Side-chain substitutions in a nanobody modelled against FliW

A phenylalanine in a loop between a pair of glutamates and a run of polar residues marked the site examined on FliW, a flagellar assembly factor from Candidatus Brocadiaceae. All structures and binding effects were computed, and none was measured.

Target sequence: MLKMKEKLNENDSIVNLSTEKFGNLHIKKKNIIAFDNGVLGFEDLRQFVIVNIEECLPFEWLVSVEDPLIAFPILNPMPFFTDYNPMKSLFDLAPLASNDKEDLEIFCMVTLGNSPTDVTINLKGPIFVNMKNKKGKQCVLTEDYYSLHHPLLRA

Starting nanobody: QVQLVESGGGSVQAGGSLRLSCAASGNISIVKTMGWFRQGPGKEREGVASIGTSDGTTYYTDSVKGRFTISQDNAKNTIYLQMNSLKPEDTAMYFCAGSRSIFAFLPLPKNWRYWGRGTQVTVSS

Computed backbone of the complex, before any changes:
Amino acid sequence: MLKMKEKLNENDSIVNLSTEKFGNLHIKKKNIIAFDNGVLGFEDLRQFVIVNIEECLPFEWLVSVEDPLIAFPILNPMPFFTDYNPMKSLFDLAPLASNDKEDLEIFCMVTLGNSPTDVTINLKGPIFVNMKNKKGKQCVLTEDYYSLHHPLLRA
Amino acid sequence: QVQLVESGGGSVQAGGSLRLSCAASGNISIVKTMGWFRQGPGKEREGVASIGTSDGTTYYTDSVKGRFTISQDNAKNTIYLQMNSLKPEDTAMYFCAGSRSIFAFLPLPKNWRYWGRGTQVTVSS
């Protein structure tokens, strides 16, 4: 009872992010995802939010809270690649503090290019997010057959 | 608001052809991708074909490539699905769909905002 009553709704407080791509974002602190090791190439950025706009769906954006000029387009790969199994080789997801793998969402960073046919997806570097506890981790798969620049659309 | 109305469904024997139409009305300038989805008995809704409304670029699911052709007539705000060499497994309710995104992809029906009521296609052997 004391912990519930004494906690001001700090997780409901709003953080304002000035971005070039999305303008001003008003983000609840409870939606911030902690990446304790950052992401590859940006290991010092450890707080992100996932945002979207309808015009860019299905792509969502992993936007740094610490440096909102840094944003990565991301996509859930599973509807596109039925043989993609990023969890087969990843038995150590303990940093995500998840008791149930069903709590994890899987994303990959994408390169958008000039048209939908130019989109490539990084299947070698999946990002796992636990939406309950708001923790995320980017992993590097060891299998050589996963590509960093896999075409999203096949003829 | 955007409204989508399908027509052209019906019954045909295997090997036959049908042409579906979907007329769009309302605030259609915001629709960047249109397409066709289908749902067979006891199956989930699946994407069939899509077309970019501005550049005319088309995409097809593998099971219909070479048999189905999506097209558009922007003067009539209408898309078509020409279905040739029909098979019994093509039997389904066919839905017209639209999205505000140029990246609306066939594997992701949940990312398509606008839907018609559907038109039935039945292919008998």

Residues were numbered sequentially along each chain, without an antibody numbering scheme. That phenylalanine, target F59, met the nanobody's CDR3 loop, which supplied most of the starting contacts. Each round was compared with the parent, meaning the best design up to that point.

In round 1, after I102R in CDR3, the binder showed a predicted gain in affinity. The isoleucine had only grazed target E55 and P116, whereas the arginine donated a hydrogen bond to the backbone of target N114. A long polar side chain apparently made better use of this position, and I102R was carried forward.

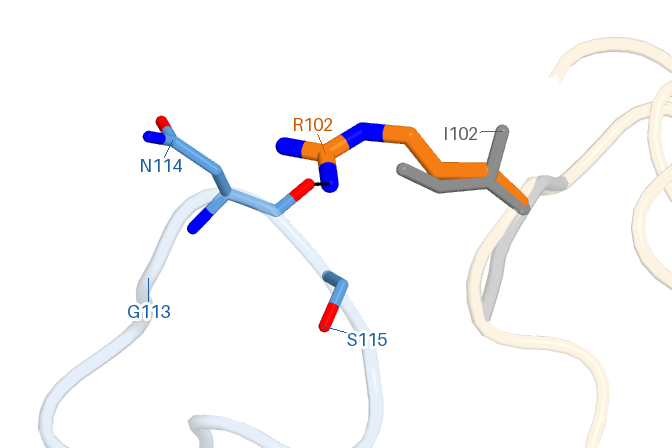
I102R near target G113, N114 and S115, with the old side chain in gray, the new one in orange and target residues in blue. Throughout, dashed lines are the polar contacts of just the one model drawn; the text follows the consensus of the predictions, so the two can differ.

In round 2, the F103I form was predicted to grip the target far less tightly. This CDR3 phenylalanine had rested against target F59, L112, P116 and V119, and with isoleucine no reliable pose emerged. A shorter, branched side chain probably could not fill that hydrophobic surface as a flat ring did. The parent was kept.

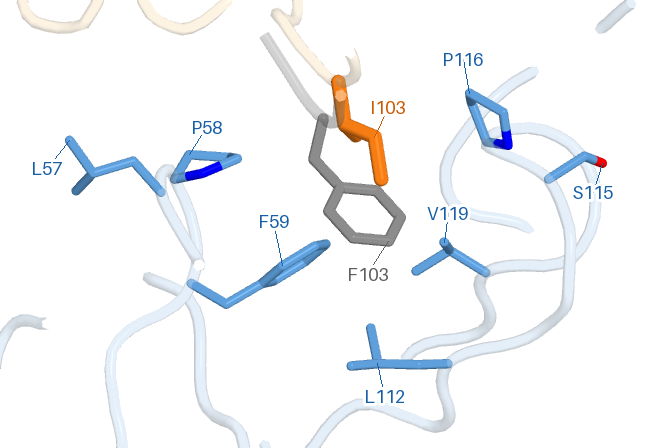
F103I with target F59, L112, P116 and V119.

Introducing R100K in round 3 left predicted binding about steady. The CDR3 arginine had formed salt bridges with target E54 and E55, while lysine retained only the pairing with E54. A positive charge beside this acidic patch seemed sufficient, but with no gain the arginine stayed.

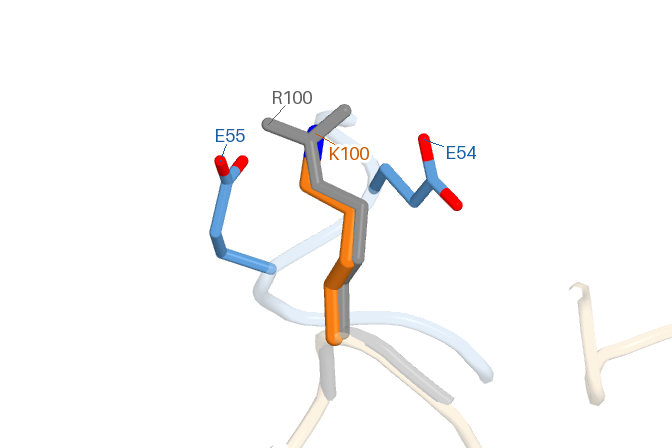
R100K beside target E54 and E55.

Predicted affinity after F105D, in round 4, stood far below that of the parent. F105, also in CDR3, had lain against target P58, F59, F80, P116, L152 and L153, and the variant could not be placed with confidence. Putting a carboxylate among these nonpolar residues probably cost hydration with nothing in return. The substitution was discarded.

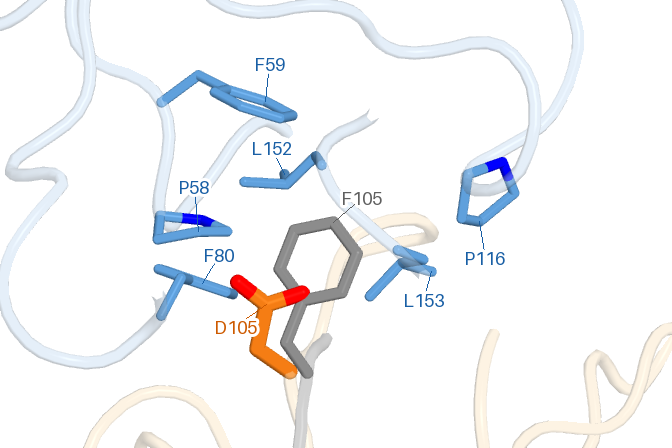
F105D laid onto the parent's pose, with target P58, F59, F80, P116, L152 and L153.

In round 5, F103Y rendered the modelled binder stickier toward the target. Tyrosine preserved the contacts with target F59, L112, P116 and V119 and also reached C56. The benefit may have come from keeping the aromatic ring while slightly extending it, since the hydroxyl showed no hydrogen bond to the target. This design became the parent.

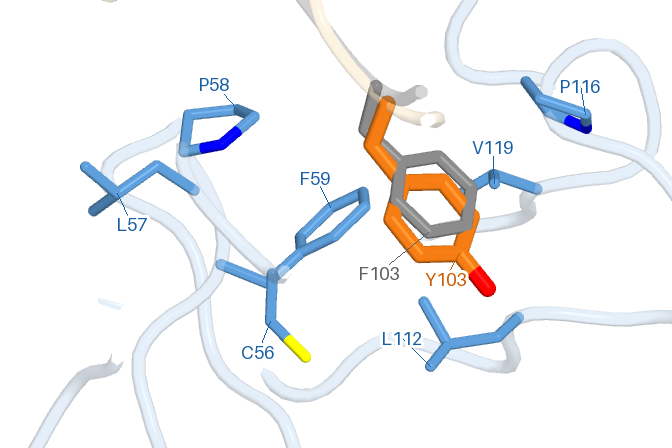
F103Y with target C56, F59, L112, P116 and V119.

After S101Y and Y103N together, in round 6, the binder showed a large predicted loss in affinity. In CDR3, S101 had hydrogen-bonded to the backbone of target E55 and L57, next to the ring of Y103. The variant had no dependable pose. Crowding at 101 and loss of the ring at 103 were both plausible causes, which this round could not separate. Neither substitution was kept.

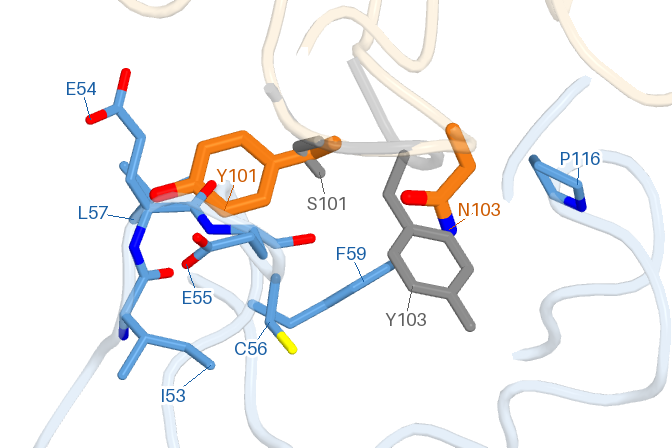
S101Y and Y103N laid onto the parent's pose, near target E55, L57, F59 and P116.

The T33V form, in round 7, gripped the target less tightly in the prediction. Neither residue at this CDR1 position made a lasting target contact. Elsewhere, binder P107 gained contact with target P79, and binder Y103 lost target L112. An indirect effect on CDR3 was possible, though the contacts did not establish a cause. Threonine was retained.

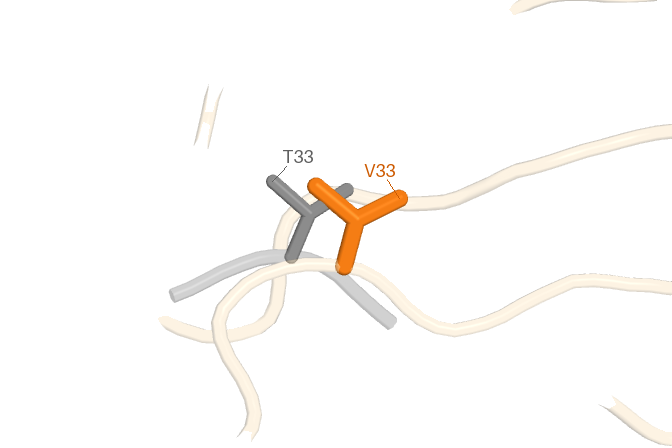
T33V, with no target residue close enough to be drawn.

When F105L was introduced in round 8, predicted binding held roughly steady. Leucine still touched target P58, F80, P116 and L153 but not F59 or L152. Binder Y103 meanwhile lost target P116 and gained a hydrogen bond to the backbone of target G113. These changes may have offset each other, and an aromatic ring at 105 appeared dispensable. The parent was unchanged.

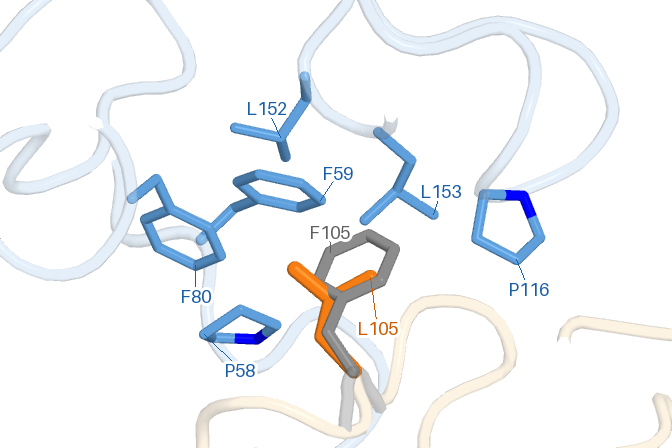
F105L with target P58, F59, F80, P116, L152 and L153.

In round 9, predicted affinity after Y103R and F105H stood far below the parent's. Both original rings had covered nonpolar surface around target F59 and P116, and their more polar replacements yielded no trustworthy pose. A charge at 103 seemed a poor match for that surface, although the pair alone could not assign blame. It was dropped.

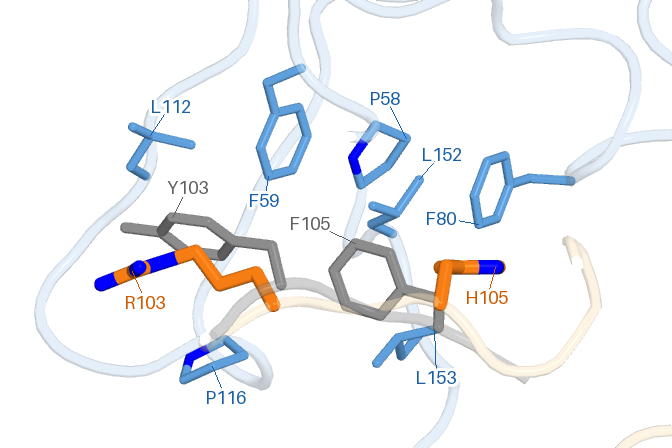
Y103R and F105H laid onto the parent's pose, with target P58, F59, F80, L112 and P116.

R102N, in round 10, made the binder much less sticky toward the target in the model. Arginine had reached the backbone of target N114, and with asparagine the complex was no longer confidently placed. Shorter reach may have contributed, but the contacts did not explain so large a loss, because the starting isoleucine had supported a pose without that bond. R102 remained.

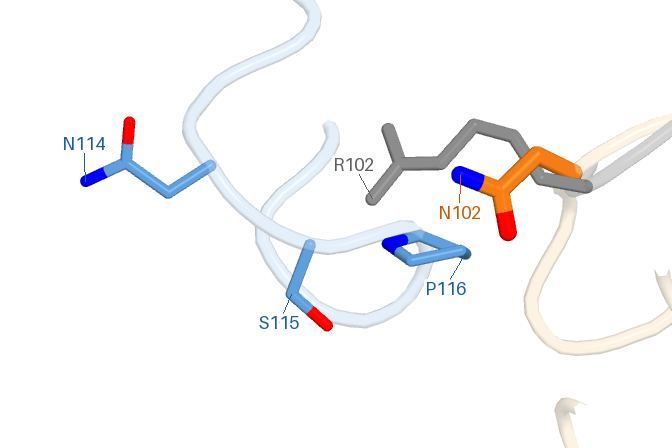
R102N laid onto the parent's pose, near target N114, S115 and P116.

After Y103S and P107G in round 11, the binder showed a steep predicted drop in affinity. Y103 had filled the surface around target F59, and P107 in CDR3 had leaned on target F80. No reliable pose remained. Serine removed the ring and glycine may have loosened the loop, but their shares were unresolved, and both were discarded.

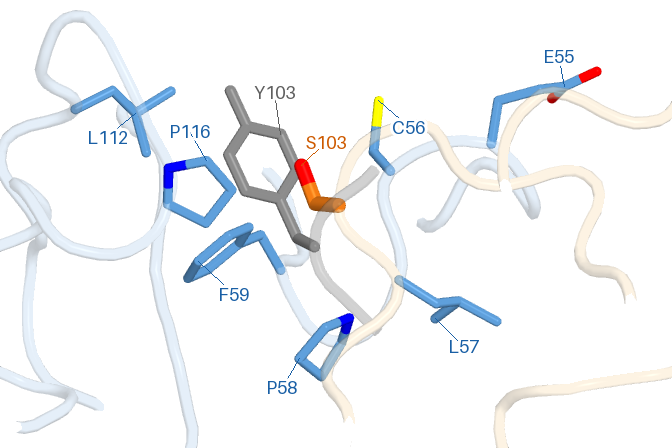
Y103S, from this pair of substitutions, with target C56, F59, L112 and P116.

In round 12, the Y103N form was expected to grip the target far less tightly. The tyrosine's contacts with target C56, F59, L112, P116 and V119 gave way to an uncertain pose, presumably because a small amide could not cover them. Y103N was thus enough to produce a loss like that of round 6, leaving the effect of S101Y unknown. The parent was kept.

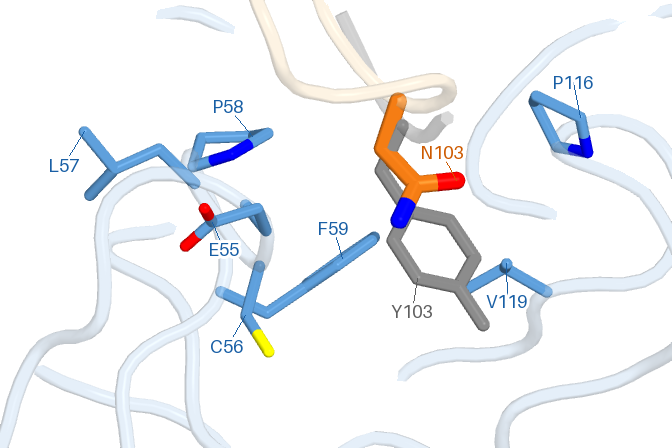
Y103N with target C56, F59, P116 and V119.

Introducing F105H in round 13 gave about the same predicted binding as the parent. Histidine gave up the phenylalanine's hydrophobic contacts and touched target T117 instead. Binder T57, S101 and R102 gained contact with target T117, L57 and P116, respectively, while R102 lost its hydrogen bond and binder L108 lost target P58. This rearrangement may have compensated, and the tolerance pointed to Y103R as the likelier culprit in round 9. F105H was not adopted.

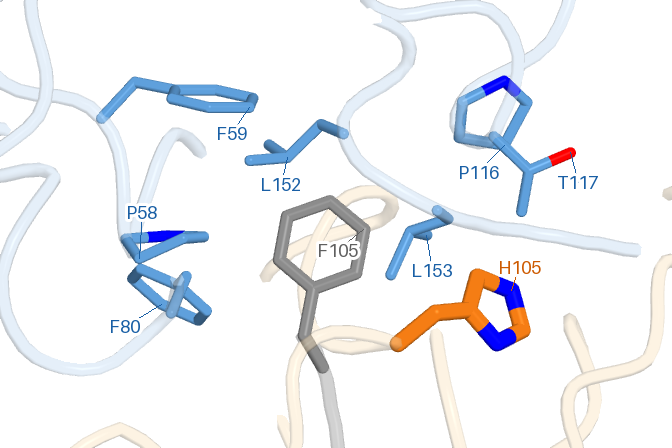
F105H with target P58, F59, F80, T117 and L153.

Predicted affinity after R102P and Y103F, in round 14, lay far below that of the parent. Proline only brushed target E55 and P116 and could not bond to N114. Phenylalanine kept target F59, P116 and V119 but lost C56 and L112, while binder P107 gained target P79. Reverting 103 undid an earlier gain, and proline may have added a penalty by constraining the loop. Neither was kept.

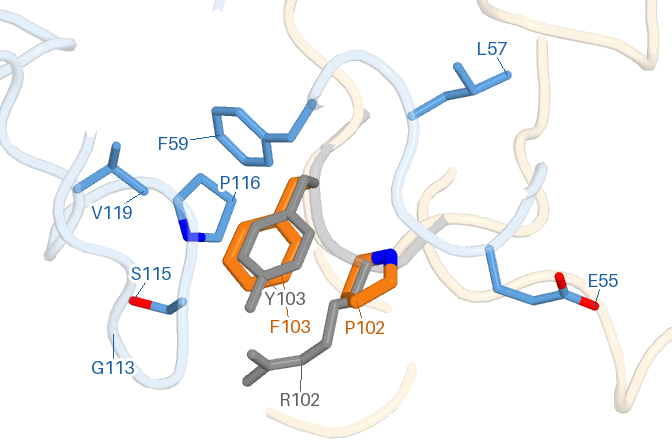
R102P and Y103F with target E55, F59, P116 and V119.

In round 15, N111D rendered the binder less sticky in the prediction. The CDR3 asparagine had touched target P58, and aspartate added L57, while binder Y103 lost target C56. A negative charge against nonpolar residues, on a loop that also carried E54 and E55, may have outweighed the added contact. N111 stayed.

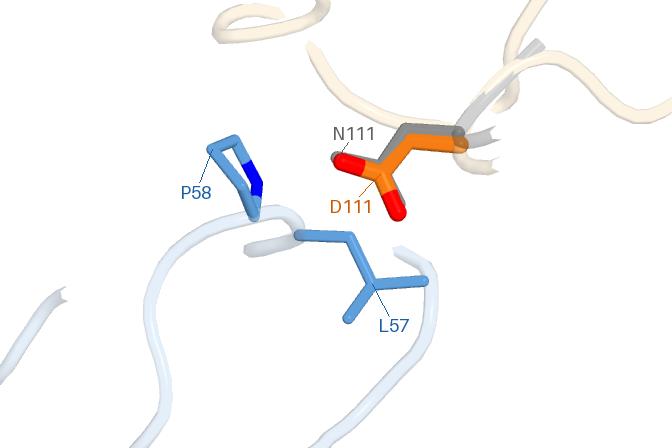
N111D beside target L57 and P58.

After F105L and P107S in round 16, the binder showed a large predicted gain in affinity. Leucine contacted target P58, F80, P116 and L153, as in round 8, and serine made only marginal contact with F80, on which proline had rested. Binder T57 gained target S115, S101 gained target L57, and Y103 bonded to the backbone of target G113. The R102 hydrogen bond disappeared, as did the contacts of binder Y103 with P116 and L108 with P79. Because F105L alone had been neutral, P107S appeared responsible in this background, perhaps by letting CDR3 settle differently, though it was never tested alone. Both were carried forward.

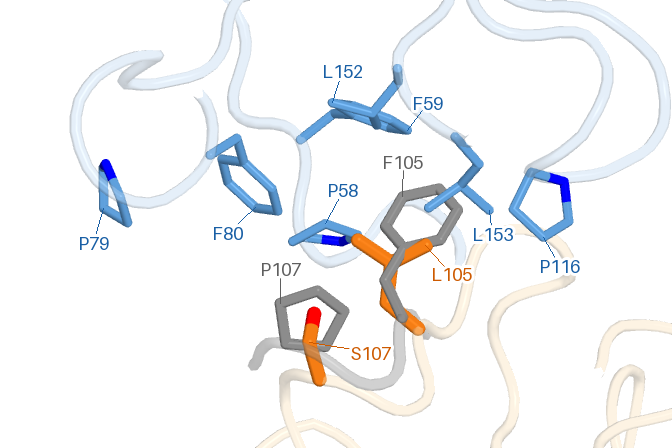
F105L and P107S with target P58, P79, F80, P116 and L153.

The best design overall carried I102R, F103Y, F105L and P107S. It had a confidently modelled interface and was predicted to bind far better than the starting nanobody.

Final nanobody: QVQLVESGGGSVQAGGSLRLSCAASGNISIVKTMGWFRQGPGKEREGVASIGTSDGTTYYTDSVKGRFTISQDNAKNTIYLQMNSLKPEDTAMYFCAGSRSRYALLSLPKNWRYWGRGTQVTVSS

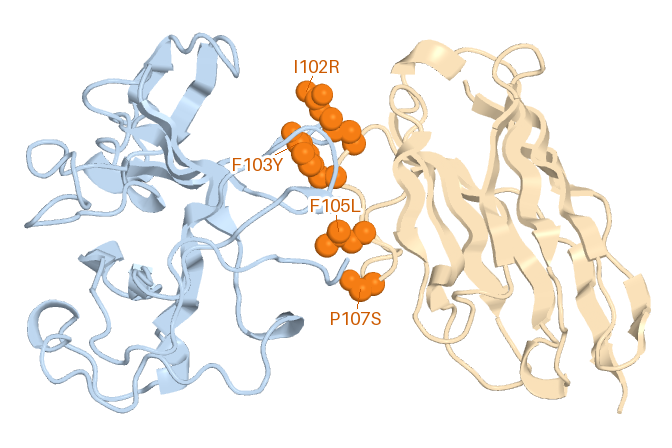
The final complex, with the target in pale blue, the binder in pale orange and side chains that differ from the start as orange spheres.

The predictions favored an aromatic residue at binder position 103, preferably tyrosine, against target F59, L112 and V119, and arginine at 102 beside target N114. Position 105, facing target P58, F80 and L153, accepted phenylalanine, leucine or histidine, and did best as leucine paired with serine at 107. Either arginine or lysine served at 100 against target E54, while binder S101 bonded to the target backbone at E55 and L57 in both the starting and final designs. The predictions disfavored nonaromatic residues at 103, asparagine and probably proline at 102, aspartate at 105 or 111, and valine in place of binder T33.